# Designing an antibody Fv against a bacterial DUF5615 domain-containing protein

Target sequence: MTRLLLDQGLPRSTARLLAAAGWDVAHVGDIGLSRAEDLQILEHAREQGRTCVTLDADFHALLATSEAKSPSAIRIRREGLNGKAISDLLLKVWPDIESAVNEGALVTITARSVRVRALPVTTKKT

Starting Fv: VH: QVQLVQSGAEVKKPGASVKVSCKAFGYTSTEELFHWVRQAPGQGLEWVGWIIPKSGNTNYAQKFQGRVTMTRDTSISTAYMELSRLRSDDTAVYYCARDSNSSGEGQIWGQGTMVTVSS VL: DIQMTQSPSSVSASVGDRVTIACRASESINDDLNWYQQRPGKAPQLLIYAAFLLVSGVPSRFSGSGSGTDFTLTINSLQPEDFATYYCQQDHSDRWTFGGGTKLEIK

Co-folded model of the target and the binder:
Amino acid sequence: MTRLLLDQGLPRSTARLLAAAGWDVAHVGDIGLSRAEDLQILEHAREQGRTCVTLDADFHALLATSEAKSPSAIRIRREGLNGKAISDLLLKVWPDIESAVNEGALVTITARSVRVRALPVTTKKT
Amino acid sequence: QVQLVQSGAEVKKPGASVKVSCKAFGYTSTEELFHWVRQAPGQGLEWVGWIIPKSGNTNYAQKFQGRVTMTRDTSISTAYMELSRLRSDDTAVYYCARDSNSSGEGQIWGQGTMVTVSS
Amino acid sequence: DIQMTQSPSSVSASVGDRVTIACRASESINDDLNWYQQRPGKAPQLLIYAAFLLVSGVPSRFSGSGSGTDFTLTINSLQPEDFATYYCQQDHSDRWTFGGGTKLEIK
Repeated sequence: MTRLLLDQGLPRSTARLLAAAGWDVAHVGDIGLSRAEDLQILEHAREQGRTCVTLDADFHALLATSEAKSPSAIRIRREGLNGKAISDLLLKVWPDIESAVNEGALVTITARSVRVRALPVTTKKT
Repeated sequence: QVQLVQSGAEVKKPGASVKVSCKAFGYTSTEELFHWVRQAPGQGLEWVGWIIPKSGNTNYAQKFQGRVTMTRDTSISTAYMELSRLRSDDTAVYYCARDSNSSGEGQIWGQGTMVTVSS
Repeated sequence: DIQMTQSPSSVSASVGDRVTIACRASESINDDLNWYQQRPGKAPQLLIYAAFLLVSGVPSRFSGSGSGTDFTLTINSLQPEDFATYYCQQDHSDRWTFGGGTKLEIK
């Protein structure tokens, strides 16, 4: 069961379309978190077992600096996408990232690539 | 299967307050938004605001800020909207609606409550 | 707040006609546009969400199109039960706003 939490930067229609495709998707605006701080949103997602989806770097930065194990987060770095295009993109890439997301991952989706980085993010010394 | 049932019609004088209730039957969720929307006779739909029953958090349309208070009692699955300092142009049918993040099949409206404000 | 401008305010049409109703947002709302039907004395009913998705049970003669700021509701082959008032509404923000409505009347 795919369970997502979309932040305020994503359209409501993306949540609606993914739900119509059978995913369990919440949007922060539909659960009263539209004005919440990023950390509060991450905590809610962790409690609910949801993967966060965002258009900016804030969740990735917070998860990396705190060395958190969860929640997984997906950052979409593609401009000009409407709600349908974002929904289609997530449906298309999901088979490739599902296993990593289920184990804890930061995913970044660009026009050219899908990058996956396991959580927790650790600083490596040589 | 989910049904929203609102309180009965009210007749008020200018300057009074009115409190409309909206009780949910069937499934109860405290995290979903309850919207309030009004419609004056012969006019369009006007959003008043929303409340989240679990947290009590609210958001009001600017036009009603300072005059509307939305509350809830989760033990009886009921949301409330109170409008104070009534004037004649507050005469309207007031609807509650449950908003769901699922498909459009999750949106349910109450039957409406007529509030008449007259001298 | 995001303003929704709906046109026309009324339409006269016959059973079997094709009708289009326009809705314009004051800023981009992506696909976050809903359409409602309201019969006299009844609560509004959601017909279309996410600009183009039909609610289960809504007849296929209804369709929605558009994205960004300009949206259209189309009713193909009007039936007697379609004579009602139609509203567009945005949920792009957490503060709903509605268009002014379009009354569809029998000619």

The site centers on a target helix carrying R12, S13, R16 and L17, with P11 just before it. Flanking patches run from G29 to S34 and from N82 to K84.

HC and LC mark the binder's heavy and light chains, each numbered sequentially. Every structure and outcome here is computed, and none has been measured. Each step is compared with the baseline, the best design so far.

## Step 1: LC S93W

Q: LC S93, in CDR-L3, hydrogen-bonds to target R12 through its backbone. How does tryptophan fare here?

A: Predicted affinity is far lower, and the swap is dropped. The variant has no reliable placement on the target. Although the original bond uses the backbone, a bulky ring may keep the loop from sitting where that bond can form.

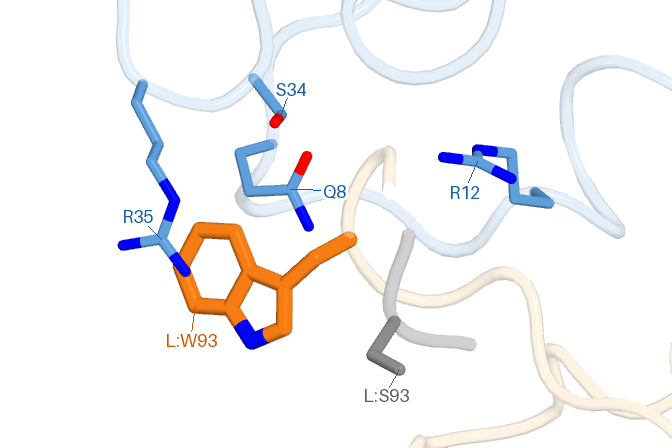
LC S93W is shown with target Q8, R12, S34 and R35, with the old side chain gray, the new one orange and target residues blue. These views use one predicted model apiece and draw its polar contacts as dashes; the text follows the consensus of the predictions, so the two can differ.

## Step 2: LC F52L

Q: LC F52, in CDR-L2, rests against target L17 and K84. What happens with leucine?

A: The variant scores far below the baseline, so F52 stays. Its binding geometry is uncertain. Leucine is also hydrophobic, which suggests that the ring's reach or flat face matters.

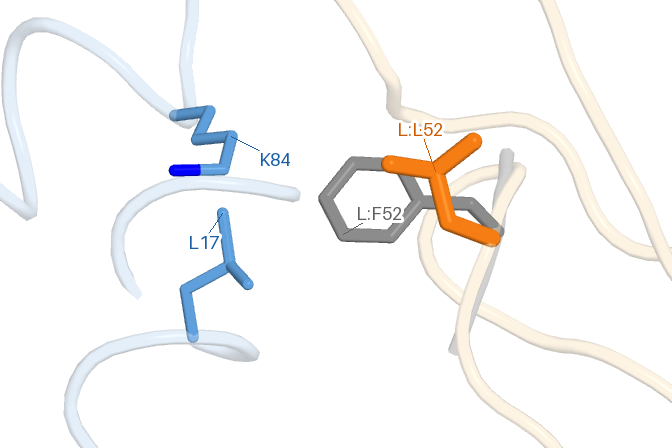
LC F52L is shown with target L17 and K84, the variant overlaid on the earlier design's pose.

## Step 3: HC S103R + LC D91Q

Q: HC S103, in CDR-H3, grazes target A19. LC D91, in CDR-L3, forms a salt bridge with target R16 and a backbone hydrogen bond to target R12. What do arginine and glutamine do?

A: Predicted affinity is about unchanged, and neither swap is kept. HC R103 still only grazes target A19. LC Q91 keeps the backbone bond and replaces the salt bridge with a hydrogen bond to target R16. Elsewhere, LC N30 loses its packing against target N82, and LC D32 loses a hydrogen bond to target S13. A neutral polar partner may suffice for target R16, though the paired swaps could mask each other.

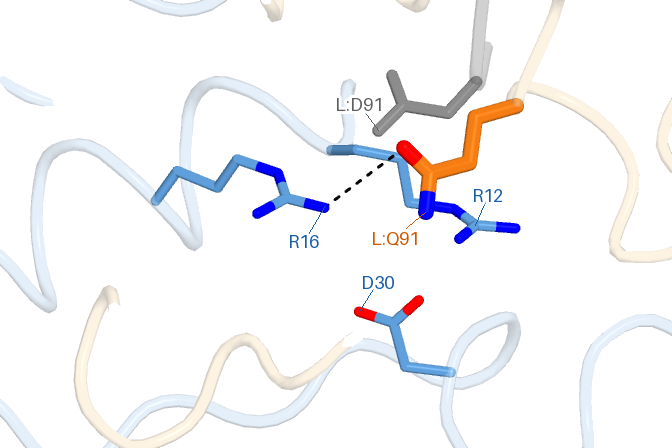
LC D91Q is shown with target R12, R16 and D30.

## Step 4: LC L53T

Q: LC L53, in CDR-L2, lies against target L17. How does the smaller, more polar threonine compare?

A: Predicted affinity is higher, and LC L53T enters the baseline. Threonine only brushes target L17, but LC A50 now packs against that leucine, while LC H92 loses its backbone bond to target R12. The shorter side chain may let CDR-L2 settle closer to the helix.

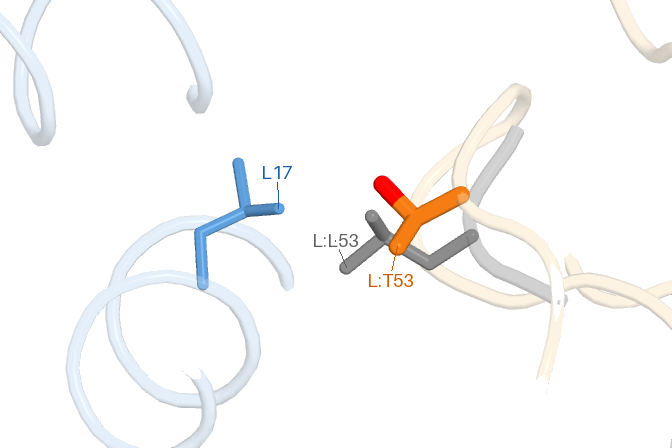
LC L53T is shown with target L17.

## Step 5: LC D31A + LC D32T

Q: In CDR-L1, LC D31 touches target N82. LC D32 packs against target P11 and R12, and hydrogen-bonds to the target's R12 and S13 backbone and S13 side chain. What follows from alanine and threonine?

A: The pair is predicted to be very harmful and is discarded. No dependable complex emerges. Aspartate suits the start of a helix, where exposed backbone NH groups need acceptors, so losing LC D32 is a plausible cause. This step cannot separate the two swaps.

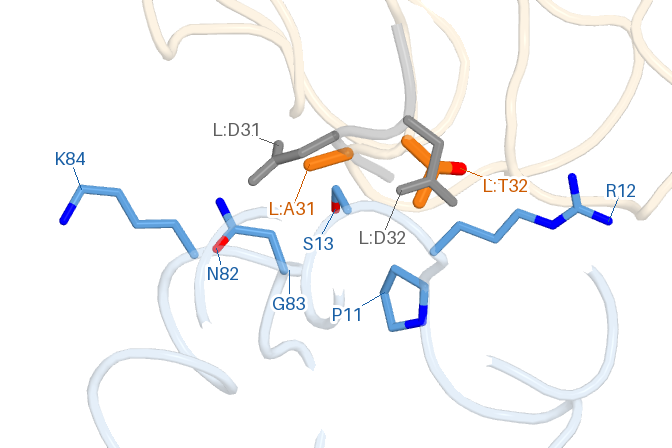
LC D31A + LC D32T is shown with target P11, R12, S13, N82, G83 and K84.

## Step 6: LC D32I

Q: What if only LC D32, with its contacts to target P11, R12 and S13, changes to isoleucine?

A: Predicted affinity is far lower, so the aspartate remains. The variant cannot be placed with confidence. Isoleucine's side chain cannot accept hydrogen bonds and, like threonine, branches close to the backbone. Both features probably fit poorly at the helix's start.

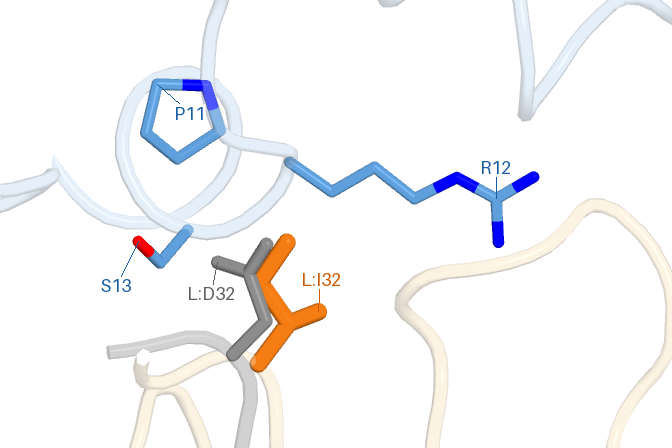
LC D32I is shown with target P11, R12 and S13.

## Step 7: LC D91G

Q: LC D91 now packs against target R12, besides making its backbone bond there and its salt bridge with target R16. What does removing the side chain do?

A: Glycine scores below the baseline and is not kept. It barely reaches target R12, and the salt bridge is gone. HC I52 also leaves target G32. New hydrogen bonds, from HC N101 to the target V25 backbone and from the LC S93 backbone to target R12, apparently do not compensate. Together with step 3, this suggests that LC 91 needs a polar side chain that reaches target R16.

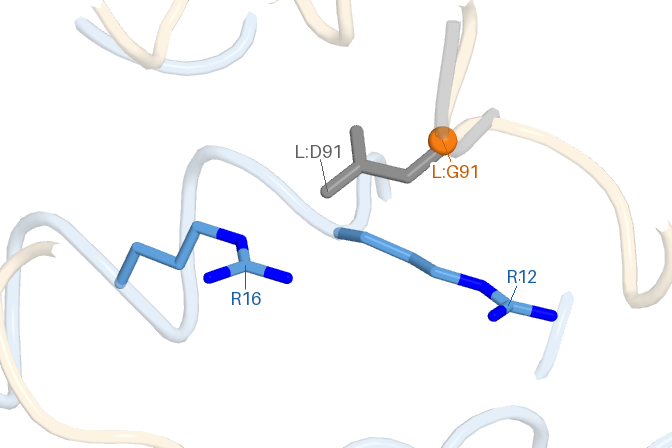
LC D91G is shown with target R12 and R16.

## Step 8: LC A50L

Q: LC A50, in CDR-L2, sits against target S13 and L17. What comes of a larger hydrophobic residue, leucine?

A: The swap is predicted to be strongly harmful, and alanine stays. No trustworthy binding arrangement is found. The methyl group probably fills the available space already, so leucine would push the loop off the helix.

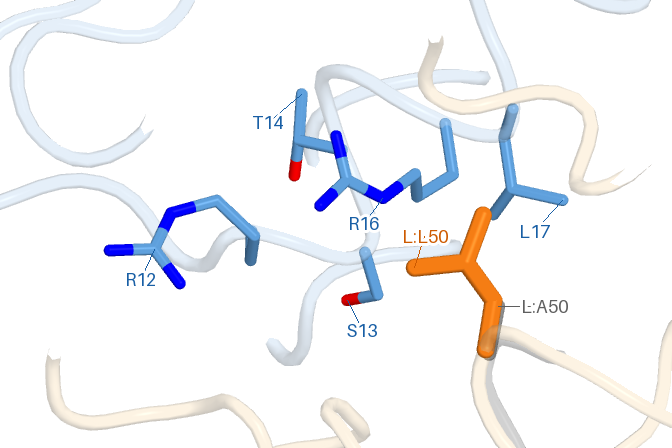
LC A50L is shown with target R12, S13, T14, R16 and L17, the variant overlaid on the earlier design's pose.

## Step 9: HC S102E

Q: HC S102, in CDR-H3, hydrogen-bonds to target R16 through its backbone and to the target V25 backbone through its hydroxyl. How does glutamate do?

A: Predicted affinity is lower, so the baseline holds. Glutamate makes no consistent contact with the target. A short hydroxyl can donate or accept a hydrogen bond at close range, a role the longer carboxylate probably cannot fill.

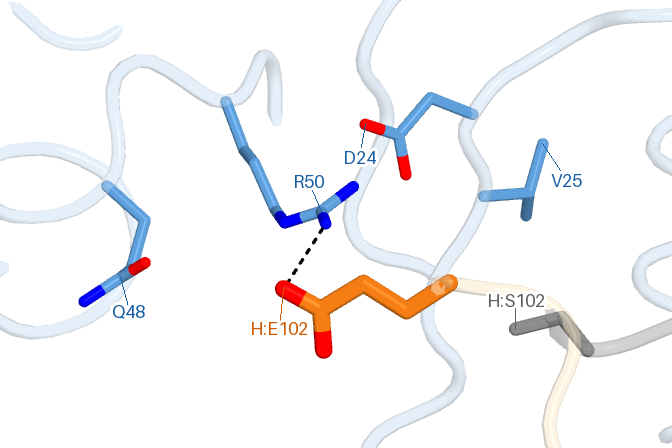
HC S102E is shown with target D24, V25, Q48 and R50, the old binder overlaid on the new pose.

## Step 10: LC N30S

Q: LC N30, in CDR-L1, contacts target P11 and N82 and hydrogen-bonds to the target G83 backbone. What changes with serine?

A: This variant scores above the baseline and replaces it. Serine keeps the target P11 contact and G83 bond but lets go of N82. Its neighbor LC D31 gains a hydrogen bond to target S13 and packing against target G83. The benefit may be indirect, with the smaller residue letting that neighbor fit more closely.

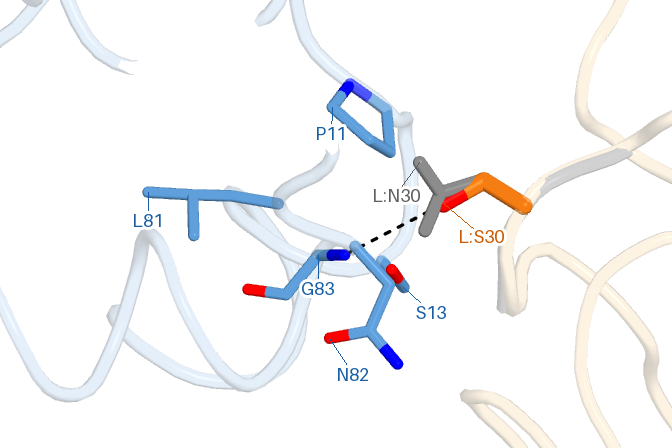
LC N30S is shown with target P11, S13, L81, N82 and G83.

## Step 11: LC S30D

Q: LC S30 touches target P11 and bonds to the target G83 backbone. How does aspartate compare?

A: It is predicted to be harmful, and serine is retained. Aspartate keeps both contacts and adds packing against target N82. LC D31 gains a hydrogen bond to target N82 but loses its bond to target S13, along with its packing and backbone bond at target G83. Like the similarly sized asparagine, aspartate may hold LC D31 in a less useful position, and the adjacent negative charges may repel.

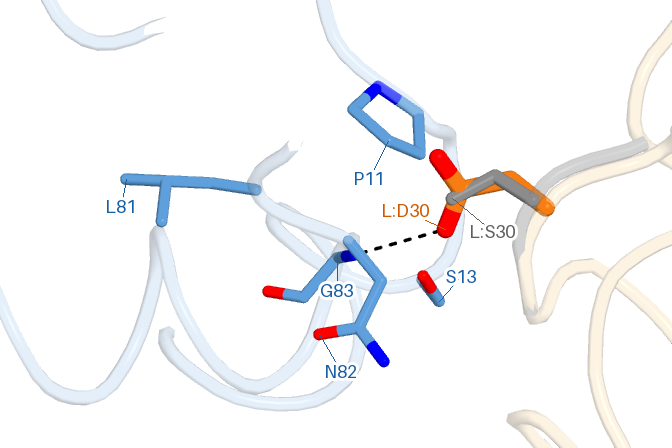
LC S30D is shown with target P11, S13, L81, N82 and G83.

## Step 12: HC N101K + LC D91E

Q: HC N101, in CDR-H3, skims target A19, V25 and D30. LC D91 contacts target R12 and pairs with target R16. What do lysine and glutamate bring?

A: Predicted affinity is higher, and both swaps join the baseline. HC K101 forms a salt bridge with target D30 and packs against target R16, despite their like charges. LC E91 preserves the aspartate's contacts. Target R12 also gains a backbone hydrogen bond from LC S93 and a salt bridge with LC D94. Fuller charge pairing may explain the gain, but neither swap can be credited alone.

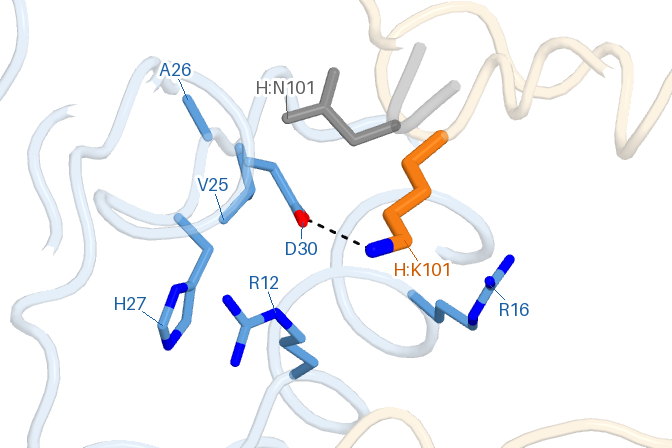
HC N101K is shown with target R12, R16, V25, A26, H27 and D30.

## Step 13: LC D94A

Q: LC D94, in CDR-L3, makes a salt bridge with target R12 and a hydrogen bond to target S34. What is the effect of alanine?

A: The design scores below the baseline, so the aspartate stays. Alanine makes only glancing contact with target R12 and G29, and LC S93 loses its backbone bond to target R12. The carboxylate likely both pairs with the arginine and steadies the loop around it.

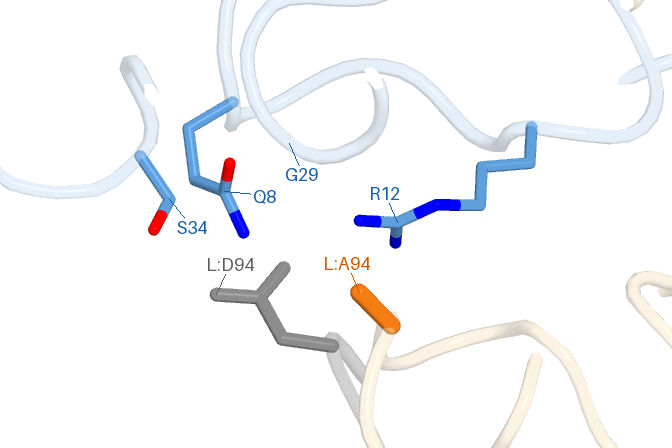
LC D94A is shown with target Q8, R12, G29 and S34.

## Step 14: HC I52A

Q: HC I52, in CDR-H2, leans on target I31. What happens when it is trimmed to alanine?

A: The swap is predicted to be about neutral and is not adopted. Alanine just brushes target I31 and G32. HC E31 and HC L33 now pack against target I31, and HC L33 bonds backbone to backbone with target D30. Meanwhile, LC S30, A50 and S67 lose contacts with target P11, S13 and N82, respectively. Gains on one chain may offset losses on the other.

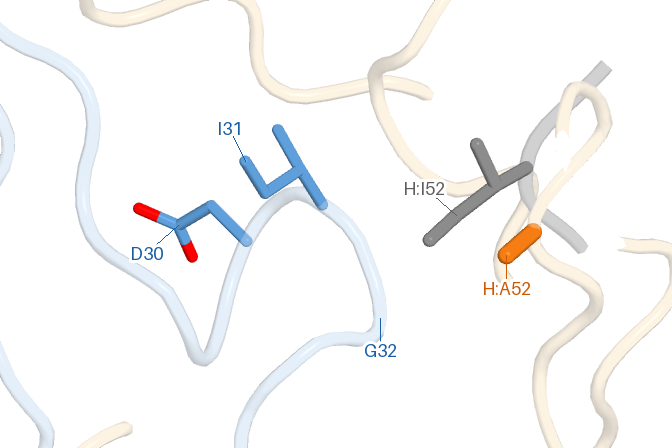
HC I52A is shown with target D30, I31 and G32.

## Step 15: HC D99T

Q: HC D99, in CDR-H3, forms a salt bridge with target R16. How does uncharged threonine fare?

A: It scores about level with the baseline, which is kept. Threonine packs against target R16, while HC K101 loses both its salt bridge with target D30 and its like-charge contact with R16. HC L33 gains a backbone bond with target D30, and HC I52 touches target G32. New contacts and reduced repulsion may balance the lost bridges.

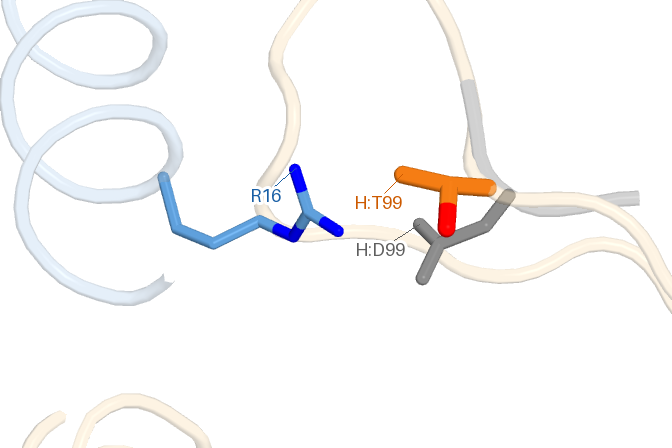
HC D99T is shown with target R16.

## The resulting design

The best design carries HC N101K + LC N30S + LC L53T + LC D91E. Its predicted affinity is far higher than that of the starting Fv, and its interface is modelled with confidence.

Final Fv: VH: QVQLVQSGAEVKKPGASVKVSCKAFGYTSTEELFHWVRQAPGQGLEWVGWIIPKSGNTNYAQKFQGRVTMTRDTSISTAYMELSRLRSDDTAVYYCARDSKSSGEGQIWGQGTMVTVSS VL: DIQMTQSPSSVSASVGDRVTIACRASESISDDLNWYQQRPGKAPQLLIYAAFTLVSGVPSRFSGSGSGTDFTLTINSLQPEDFATYYCQQEHSDRWTFGGGTKLEIK

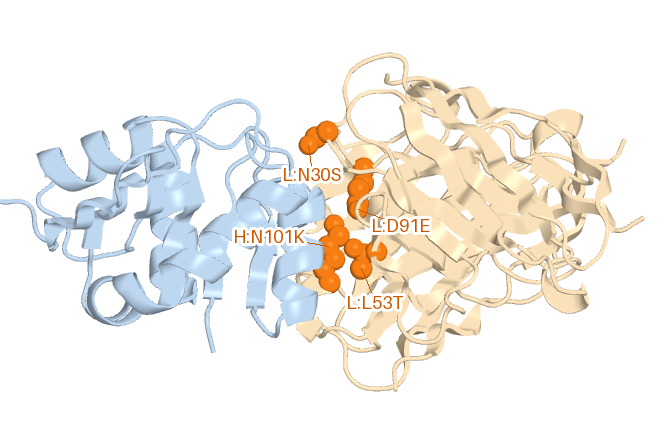
The whole final complex is shown with the target pale blue, the binder pale orange and the side chains that differ from the start as orange spheres.

## What this target wants from a binder

The predictions favor a light chain that meets the target helix with acidic, hydrogen-bonding side chains. LC D32 sits at the helix's start, LC D94 pairs with target R12, and LC 91 reaches target R16. Glutamate holds that last position in the best design, though aspartate and glutamine also make the contact.

Around these anchors, the predictions favor small residues: serine at LC 30 beside target P11, alanine at LC 50 and threonine at LC 53 against target L17, and serine at HC 102. LC 52 does better with phenylalanine than leucine, its ring lying against target K84. HC 52 and HC 99 appear more tolerant. Lysine at HC 101 can pair with target D30, but its separate value is unresolved.

The changes to avoid, by these predictions, are bulk at LC 50 or LC 93, isoleucine at LC 32, acidic replacements for the serines at LC 30 and HC 102, and removal of the polar side chains at LC 91 and LC 94.